Researcher: The target is the transcriptional regulator HosA from Shimia: MKRSPKIFYLMNRAYAALARAADRRTKAEAELSLAQHGVLFALSMNDGLTAGHLAKMLSMGKPSVSGMIDRMAERNLVRREKDATDGRMVRVFLQAQGAAVIARTNPVVKEMNAALLAPFSDEEQDVIGRFLKHLAENAEDVLAQTAKEESE

The starting minibinder is: SSSLSPAQELAKLFYALFGPGSGKLFLFFLPILLANIDDPKERKKQFNEGIEVQEKAQKEWEEAQKKQKKKQ

Folding the sequences together gives this model.
Amino acid sequence: MKRSPKIFYLMNRAYAALARAADRRTKAEAELSLAQHGVLFALSMNDGLTAGHLAKMLSMGKPSVSGMIDRMAERNLVRREKDATDGRMVRVFLQAQGAAVIARTNPVVKEMNAALLAPFSDEEQDVIGRFLKHLAENAEDVLAQTAKEESE
Amino acid sequence: SSSLSPAQELAKLFYALFGPGSGKLFLFFLPILLANIDDPKERKKQFNEGIEVQEKAQKEWEEAQKKQKKKQ
Repeated sequence: MKRSPKIFYLMNRAYAALARAADRRTKAEAELSLAQHGVLFALSMNDGLTAGHLAKMLSMGKPSVSGMIDRMAERNLVRREKDATDGRMVRVFLQAQGAAVIARTNPVVKEMNAALLAPFSDEEQDVIGRFLKHLAENAEDVLAQTAKEESE
Repeated sequence: SSSLSPAQELAKLFYALFGPGSGKLFLFFLPILLANIDDPKERKKQFNEGIEVQEKAQKEWEEAQKKQKKKQ
């Protein structure tokens, strides 16, 4: 019997690898960073988001997002407008070229997901999915239970 | 019921497993989940719900970091 997987260790490594791969693929496909892809996707769902709201979504500092938006605007992917009611607030709008880029990259994300699962049988993919769903739904409760057992 | 939507589950998963700063990768994979939803209003609703979970988790982590720095 093999030793049990070290879940936290493996997930941390998986994140680093996935982030690098996703960043390389968006740069190769569309000359976009992961963050820039995130901006376009967010705007495709909700146009006119503020730079501040985008910064929160991306877990980035507002100055960094503002500079990134400037560079994306130079490429005609987005445009900026000062808010009519609050001149300090900047809203960001998706342009046709940005919409075309996000439409092109969505199939790439599907391809990457399929490729990650391809080495595994249908049954194995089901187990992987069930494990990840279990973590998403129950990790907080499981960790809280271990704390209760320690204090009893 | 108070069960989480699929997008909320994904957001909690990414934060629980990958920690702070996972928002970029969450946004990269979220389109796969939303592609199965035909209704544009439901897609938008789940996008917003997932973002709210991600932003809340990130904010709580940032507040905890500020408390740690003050203690040191």

Modeller: All structures and binding effects here are computed predictions, not measurements.

Researcher: What does E9Y/I32Y/F47V do in the first round?

Modeller: It brings a large predicted loss. In the parent sequence, binder E9 lies near the like-charged target E137, I32 rests on target V109 and N113, and F47 covers target F41, A42 and M45. Valine may be too small for that patch, but the variant has no reliable pose to confirm this.

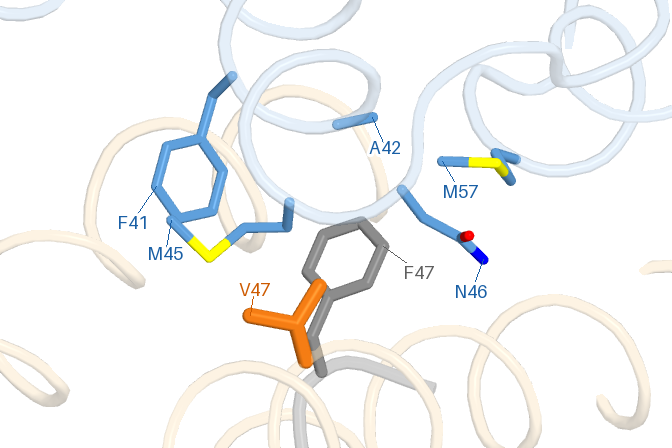
F47V beside target F41, A42 and M45, with the old side chain gray, the new one orange and target residues blue. The close-ups each come from a single predicted structure, whose polar contacts are dashed; the text counts only contacts that most of the models share.

Researcher: What about F18L/K24E/F28Y?

Modeller: Predicted affinity is essentially unchanged, so the parent sequence stays. Leucine still meets target Y15, while glutamate keeps target L34 and A35 and forms a backbone hydrogen bond with L58. Tyrosine gives up target V109 and M112 but hydrogen-bonds to T26, and binder G23 gains a backbone bond to target S59. These changes may offset one another.

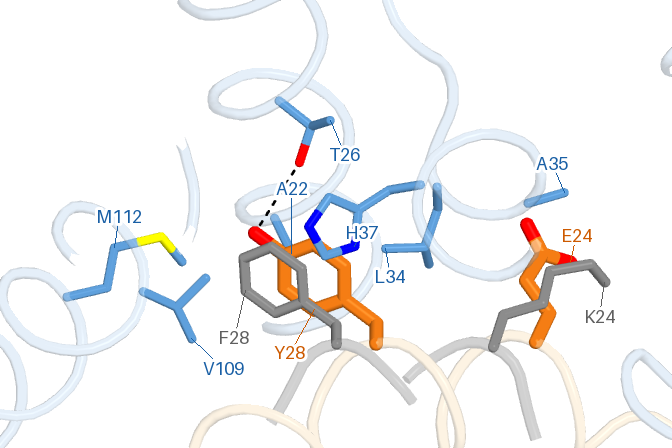
F28Y and K24E with target A22, T26, L34, A35 and H37.

Researcher: And E9R/F28L/F29R?

Modeller: Predicted binding is weaker. Binder F28, in helix 2, normally sits among target A22, T26, L34, H37, V109 and M112, while F29 only grazes target L18 and V109. Losing both rings may outweigh any relief of charge repulsion at binder position 9, though the new contacts are uncertain.

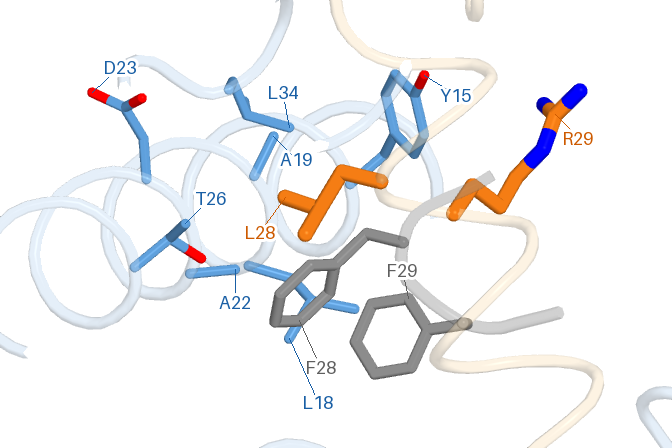
F28L and F29R near target L18, A22, T26 and L34.

Researcher: How does L17R/K44A/F47I fare?

Modeller: Predicted affinity is much lower, with no dependable pose. The parent sequence sets L17 against target M11, K44 against target N46, and F47 on the patch around target F41. A charge beside methionine and the loss of the aromatic ring are both plausible costs.

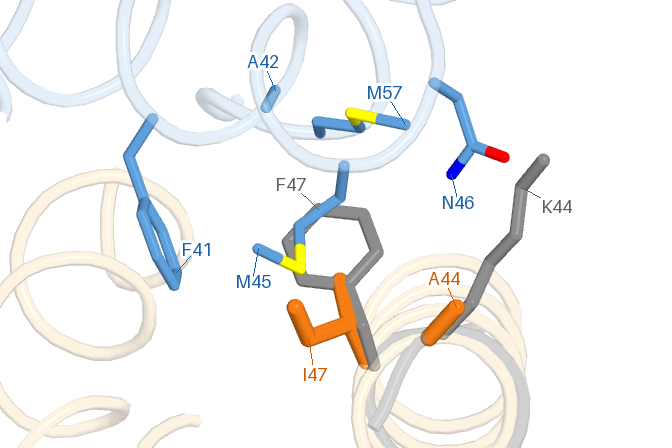
F47I and K44A, laid onto the parent sequence's pose, with target F41, M45 and N46.

Researcher: What comes of E9I/F18V/F47L?

Modeller: A large predicted loss. The edits remove the acid near target E137, but also the rings lying against target Y15 and F41. The variant cannot be placed reliably, so it is only an inference that smaller hydrophobic side chains cover these surfaces poorly.

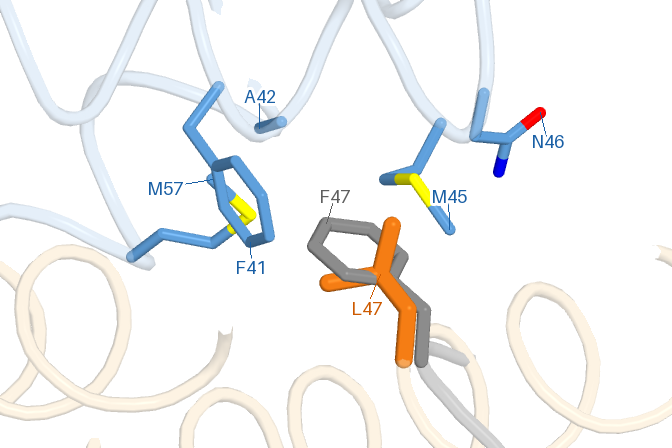
F47L beside target F41, A42 and M45.

Researcher: Where does S22L/L34V/E55T lead?

Modeller: To much weaker predicted binding. Binder S22, in a loop, only brushes target Y15, and binder L34 skims target F41 and M45. Binder E55 hydrogen-bonds to target H53, which threonine may be too short to reach. Without a trustworthy pose, the size of the loss goes unexplained.

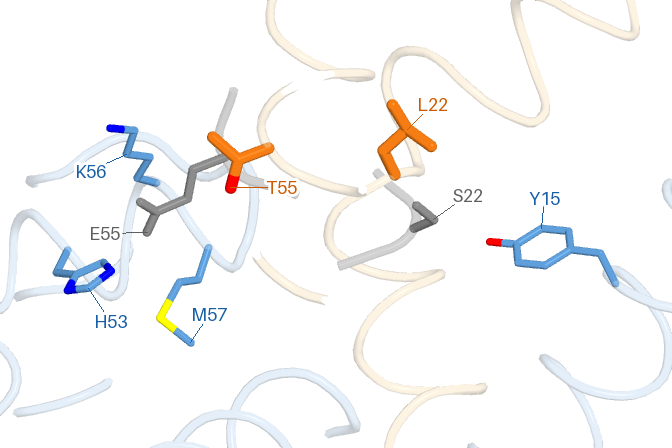
E55T and S22L with target Y15, H53, K56 and M57.

Researcher: What happens with L17H/L25N/L27Q?

Modeller: Predicted affinity is lower. Binder L17 normally contacts target M11, L25 contacts target Y15 and L18, and L27 contacts target G38, M57 and L58. Polar replacements probably suit these largely nonpolar surfaces less well, although their placement is unresolved.

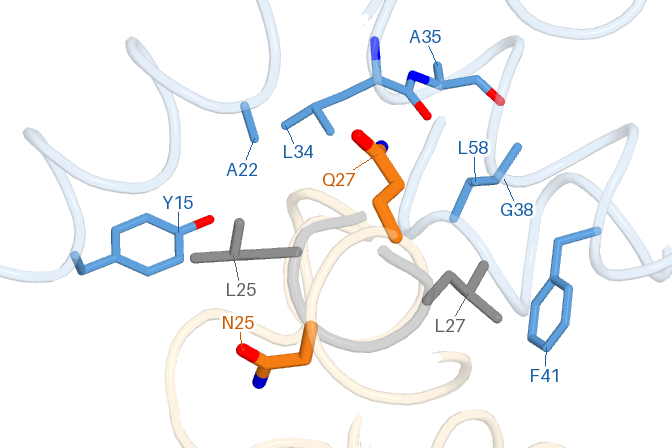
L27Q and L25N, overlaid on the parent sequence's pose, with target Y15, G38 and L58.

Researcher: And the round with K24R/P31H/R43Q?

Modeller: It gives a large predicted gain and becomes the parent sequence. Where proline met only target F41, binder H31 also lies against target H37, I102 and V109, hydrogen-bonding to H37 and N106. Arginine keeps target L34, A35 and L58 and adds M60. Glutamine settles on target M45, where binder R43 had no lasting contact. Elsewhere, binder K12, G23 and I32 pick up target A136, S59 and M112, respectively. Histidine's polar ring seems well matched to a site mixing polar and nonpolar groups, but no edit is isolated.

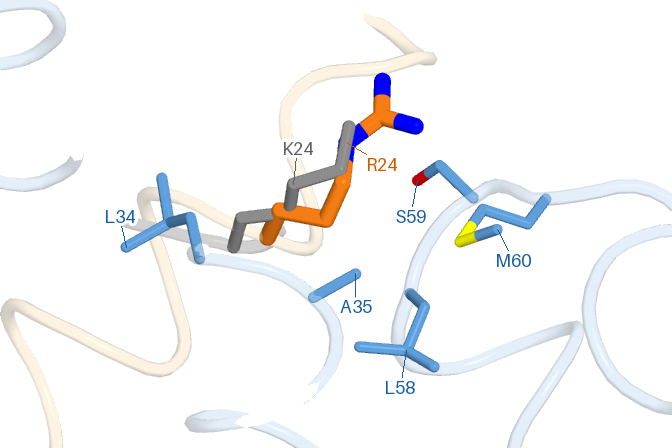
K24R with target L34, A35, L58 and M60.

Researcher: What does L17M/K44Y/F47Q do from there?

Modeller: Predicted binding is far weaker. Methionine retains target M11, and tyrosine turns faint contacts into packing on target M45 and a hydrogen bond to N46. Glutamine, however, keeps only target M45, losing F41, A42 and M57. That lost hydrophobic coverage is the likeliest cause.

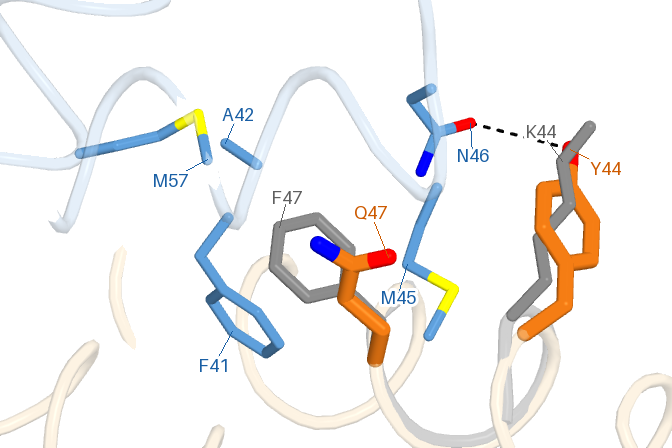
F47Q and K44Y with target F41, A42, M45, N46 and M57.

Researcher: How about L13R/L17K/L25F?

Modeller: The predicted loss is large. Binder L13 nestles against target L132, L135 and A136, whereas arginine finds no stable partner. Lysine leaves target M11 and merely grazes N12 and Y15, and phenylalanine trades target Y15 for L34. Binder E9 and K12 also lose contacts, suggesting that charges on its hydrophobic face loosen helix 1 from the target.

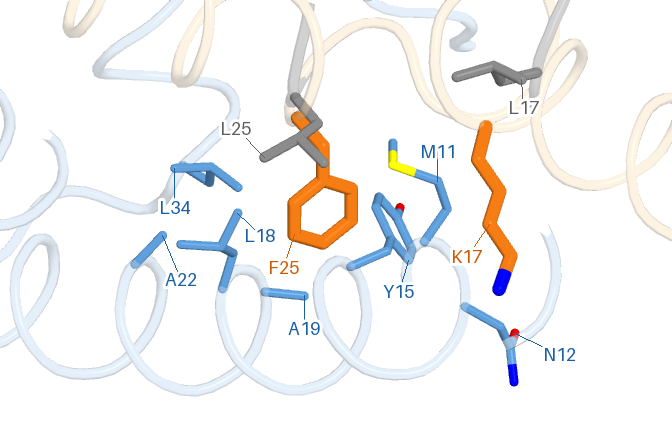
L25F and L17K near target M11, Y15, A19 and L34.

Researcher: What is the result of S3E/E9L/F18W?

Modeller: Predicted affinity is higher, and these edits join the parent sequence. Leucine rests against target E137, replacing an acid that probably repelled it. Tryptophan keeps target Y15, adds M11 and hydrogen-bonds to the M11 backbone, which phenylalanine's ring cannot do. Binder R24 also gains a bond to the backbone of target L58. Binder position 3 has no persistent contact either way, so the other edits seem likelier contributors.

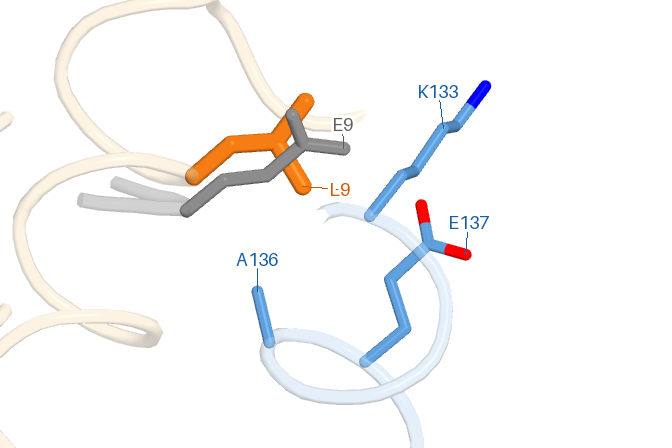
E9L beside target K133, A136 and E137.

Researcher: How does L25F/H31K/I51V compare?

Modeller: It shows much lower predicted affinity. Lysine hydrogen-bonds to target T105 and the I102 backbone, but forfeits histidine's bonds to H37 and N106 and its contact with V109. Phenylalanine exchanges target L18 for A19 and L34, while valine retains target M57. Contacts with target L132 and A136 also slip, so the new bonds apparently fail to compensate for a poorer overall fit.

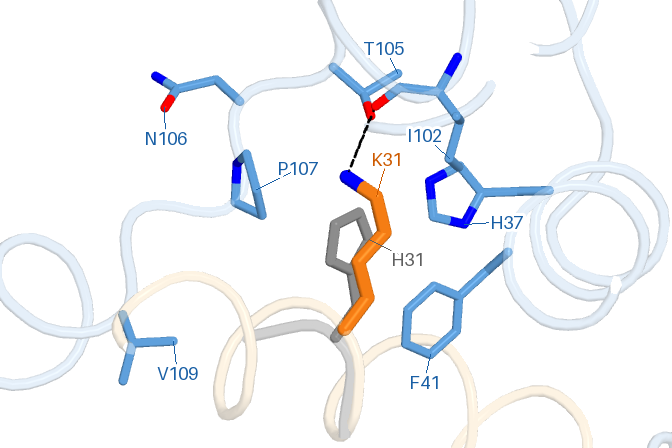
H31K among target H37, F41, I102, T105 and N106.

Researcher: And R24P/H31Q/Q43R?

Modeller: That is a predicted loss. Proline keeps target L34, A35 and L58, but loses M60 and the bond to the L58 backbone. Binder Q31 hydrogen-bonds to target H37, T105 and N106 yet no longer touches I102, and binder R43 hardly reaches target M45. Binder W18 and G23 lose hydrogen bonds too, so the cost may be spread out.

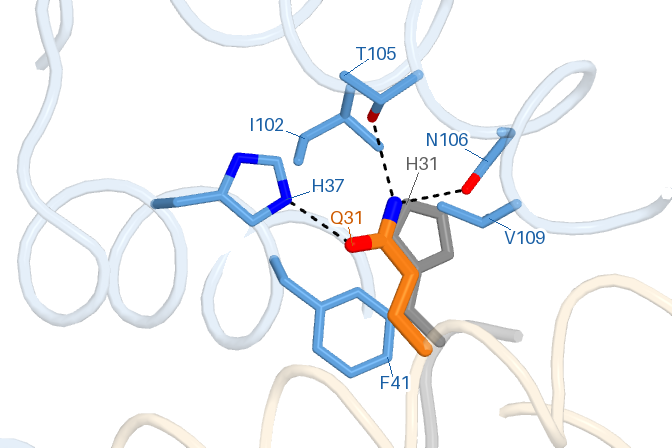
H31Q with target H37, F41, T105 and N106.

Researcher: What follows from L13Y/L30E/I51L?

Modeller: Far weaker predicted binding. Tyrosine holds target L135 and A136 but loses L132. Glutamate still lies on target F41, putting a charge against a nonpolar ring, and leucine stays on target M57. Binder L9 and K12 lose their packing and W18 its hydrogen bond, perhaps because the bulkier tyrosine shifts helix 1.

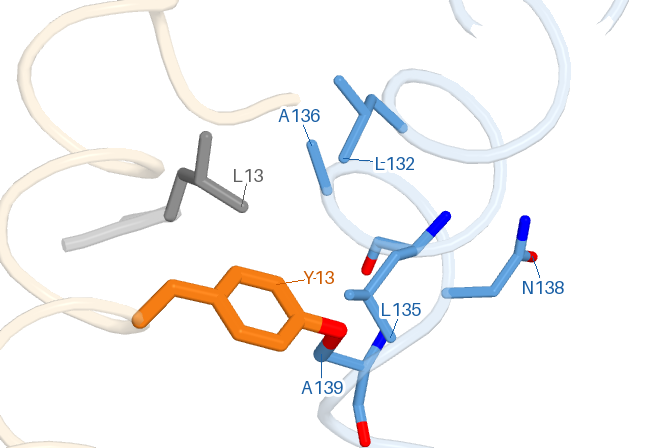
L13Y beside target L132, L135 and A136.

Researcher: What about K12L/I51L/E55D?

Modeller: Predicted affinity drops. Binder L12 only skims target A136, where lysine rested, and L51 maintains contact with target M57. Aspartate loses glutamate's hydrogen bond and packing with target H53 and just brushes K56. With the charge unchanged, shorter reach is a plausible explanation.

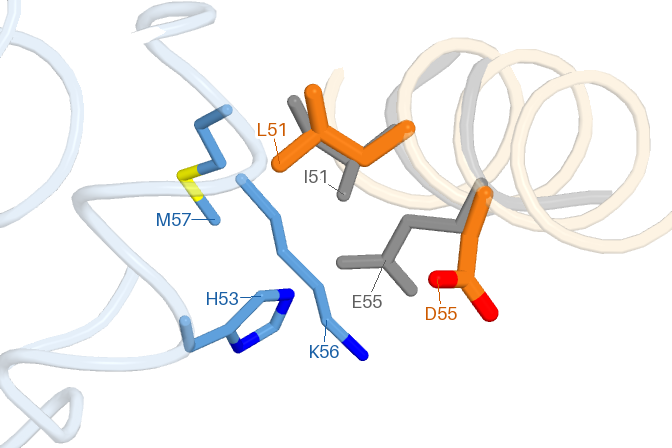
I51L and E55D with target H53, K56 and M57.

Researcher: How does W18F/F29L/H31Q turn out?

Modeller: Predicted binding weakens. Phenylalanine keeps target Y15 but loses both packing and hydrogen bonding with M11. Leucine lets go of target L18 and L116, which binder F29 reaches in the parent sequence. Glutamine again bonds to target H37, T105 and N106 while losing I102. Reduced ring surface may explain the result, though the edits cannot be separated.

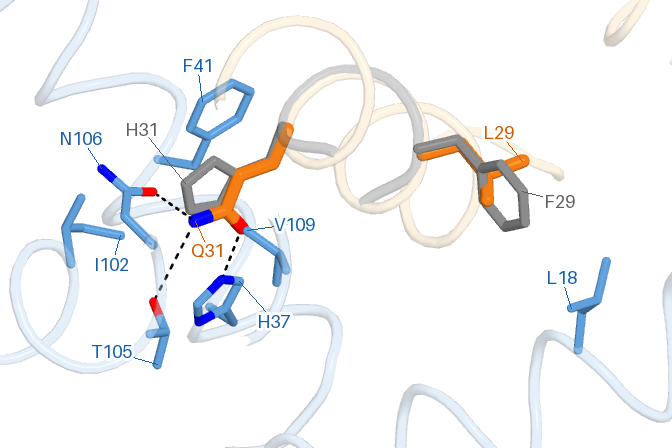
H31Q and F29L with target L18, H37, I102 and N106.

Researcher: Which design is best overall?

Modeller: The one carrying K24R/P31H/R43Q and S3E/E9L/F18W, with much stronger predicted binding than the start: SSELSPAQLLAKLFYALWGPGSGRLFLFFLHILLANIDDPKEQKKQFNEGIEVQEKAQKEWEEAQKKQKKKQ

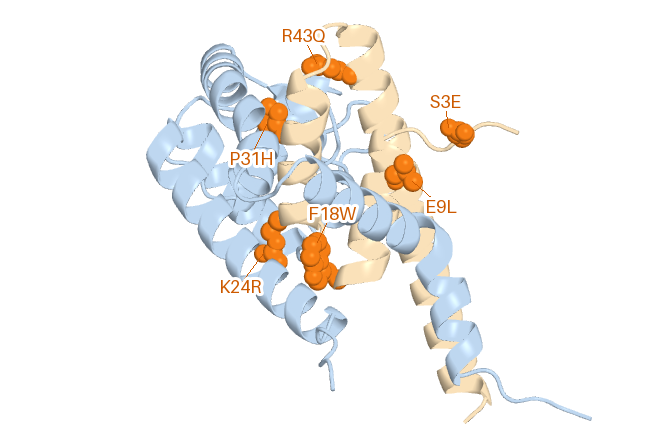
The whole final complex, with the target pale blue, the binder pale orange and side chains that differ from the start as orange spheres.

Researcher: What does this target want from a binder?

Modeller: The predictions favor broad hydrophobic coverage with well-placed hydrogen bonds, although grouped edits make each preference an inference. In helix 1, they favor an uncharged L9 near target E137, leucines at 13 and 17 against target L132, L135 and M11, and W18 bridging target M11 and Y15.

In helix 2, they favor R24 reaching target L58 and M60, leucines at 25, 27 and 30, and aromatic rings at 28 and 29. Binder H31 combines packing with bonds to target H37 and N106, a pattern neither lysine nor glutamine fully reproduces. In helix 3, they favor Q43 on target M45, F47 across target F41, A42, M45 and M57, and a glutamate at 55 long enough to reach target H53.

The predictions disfavor charged or polar replacements for the interface leucines, bulky rings at binder positions 13 and 25, and shorter side chains at 55. Every variant that replaces binder F47, even with another hydrophobic residue, carries a large predicted loss.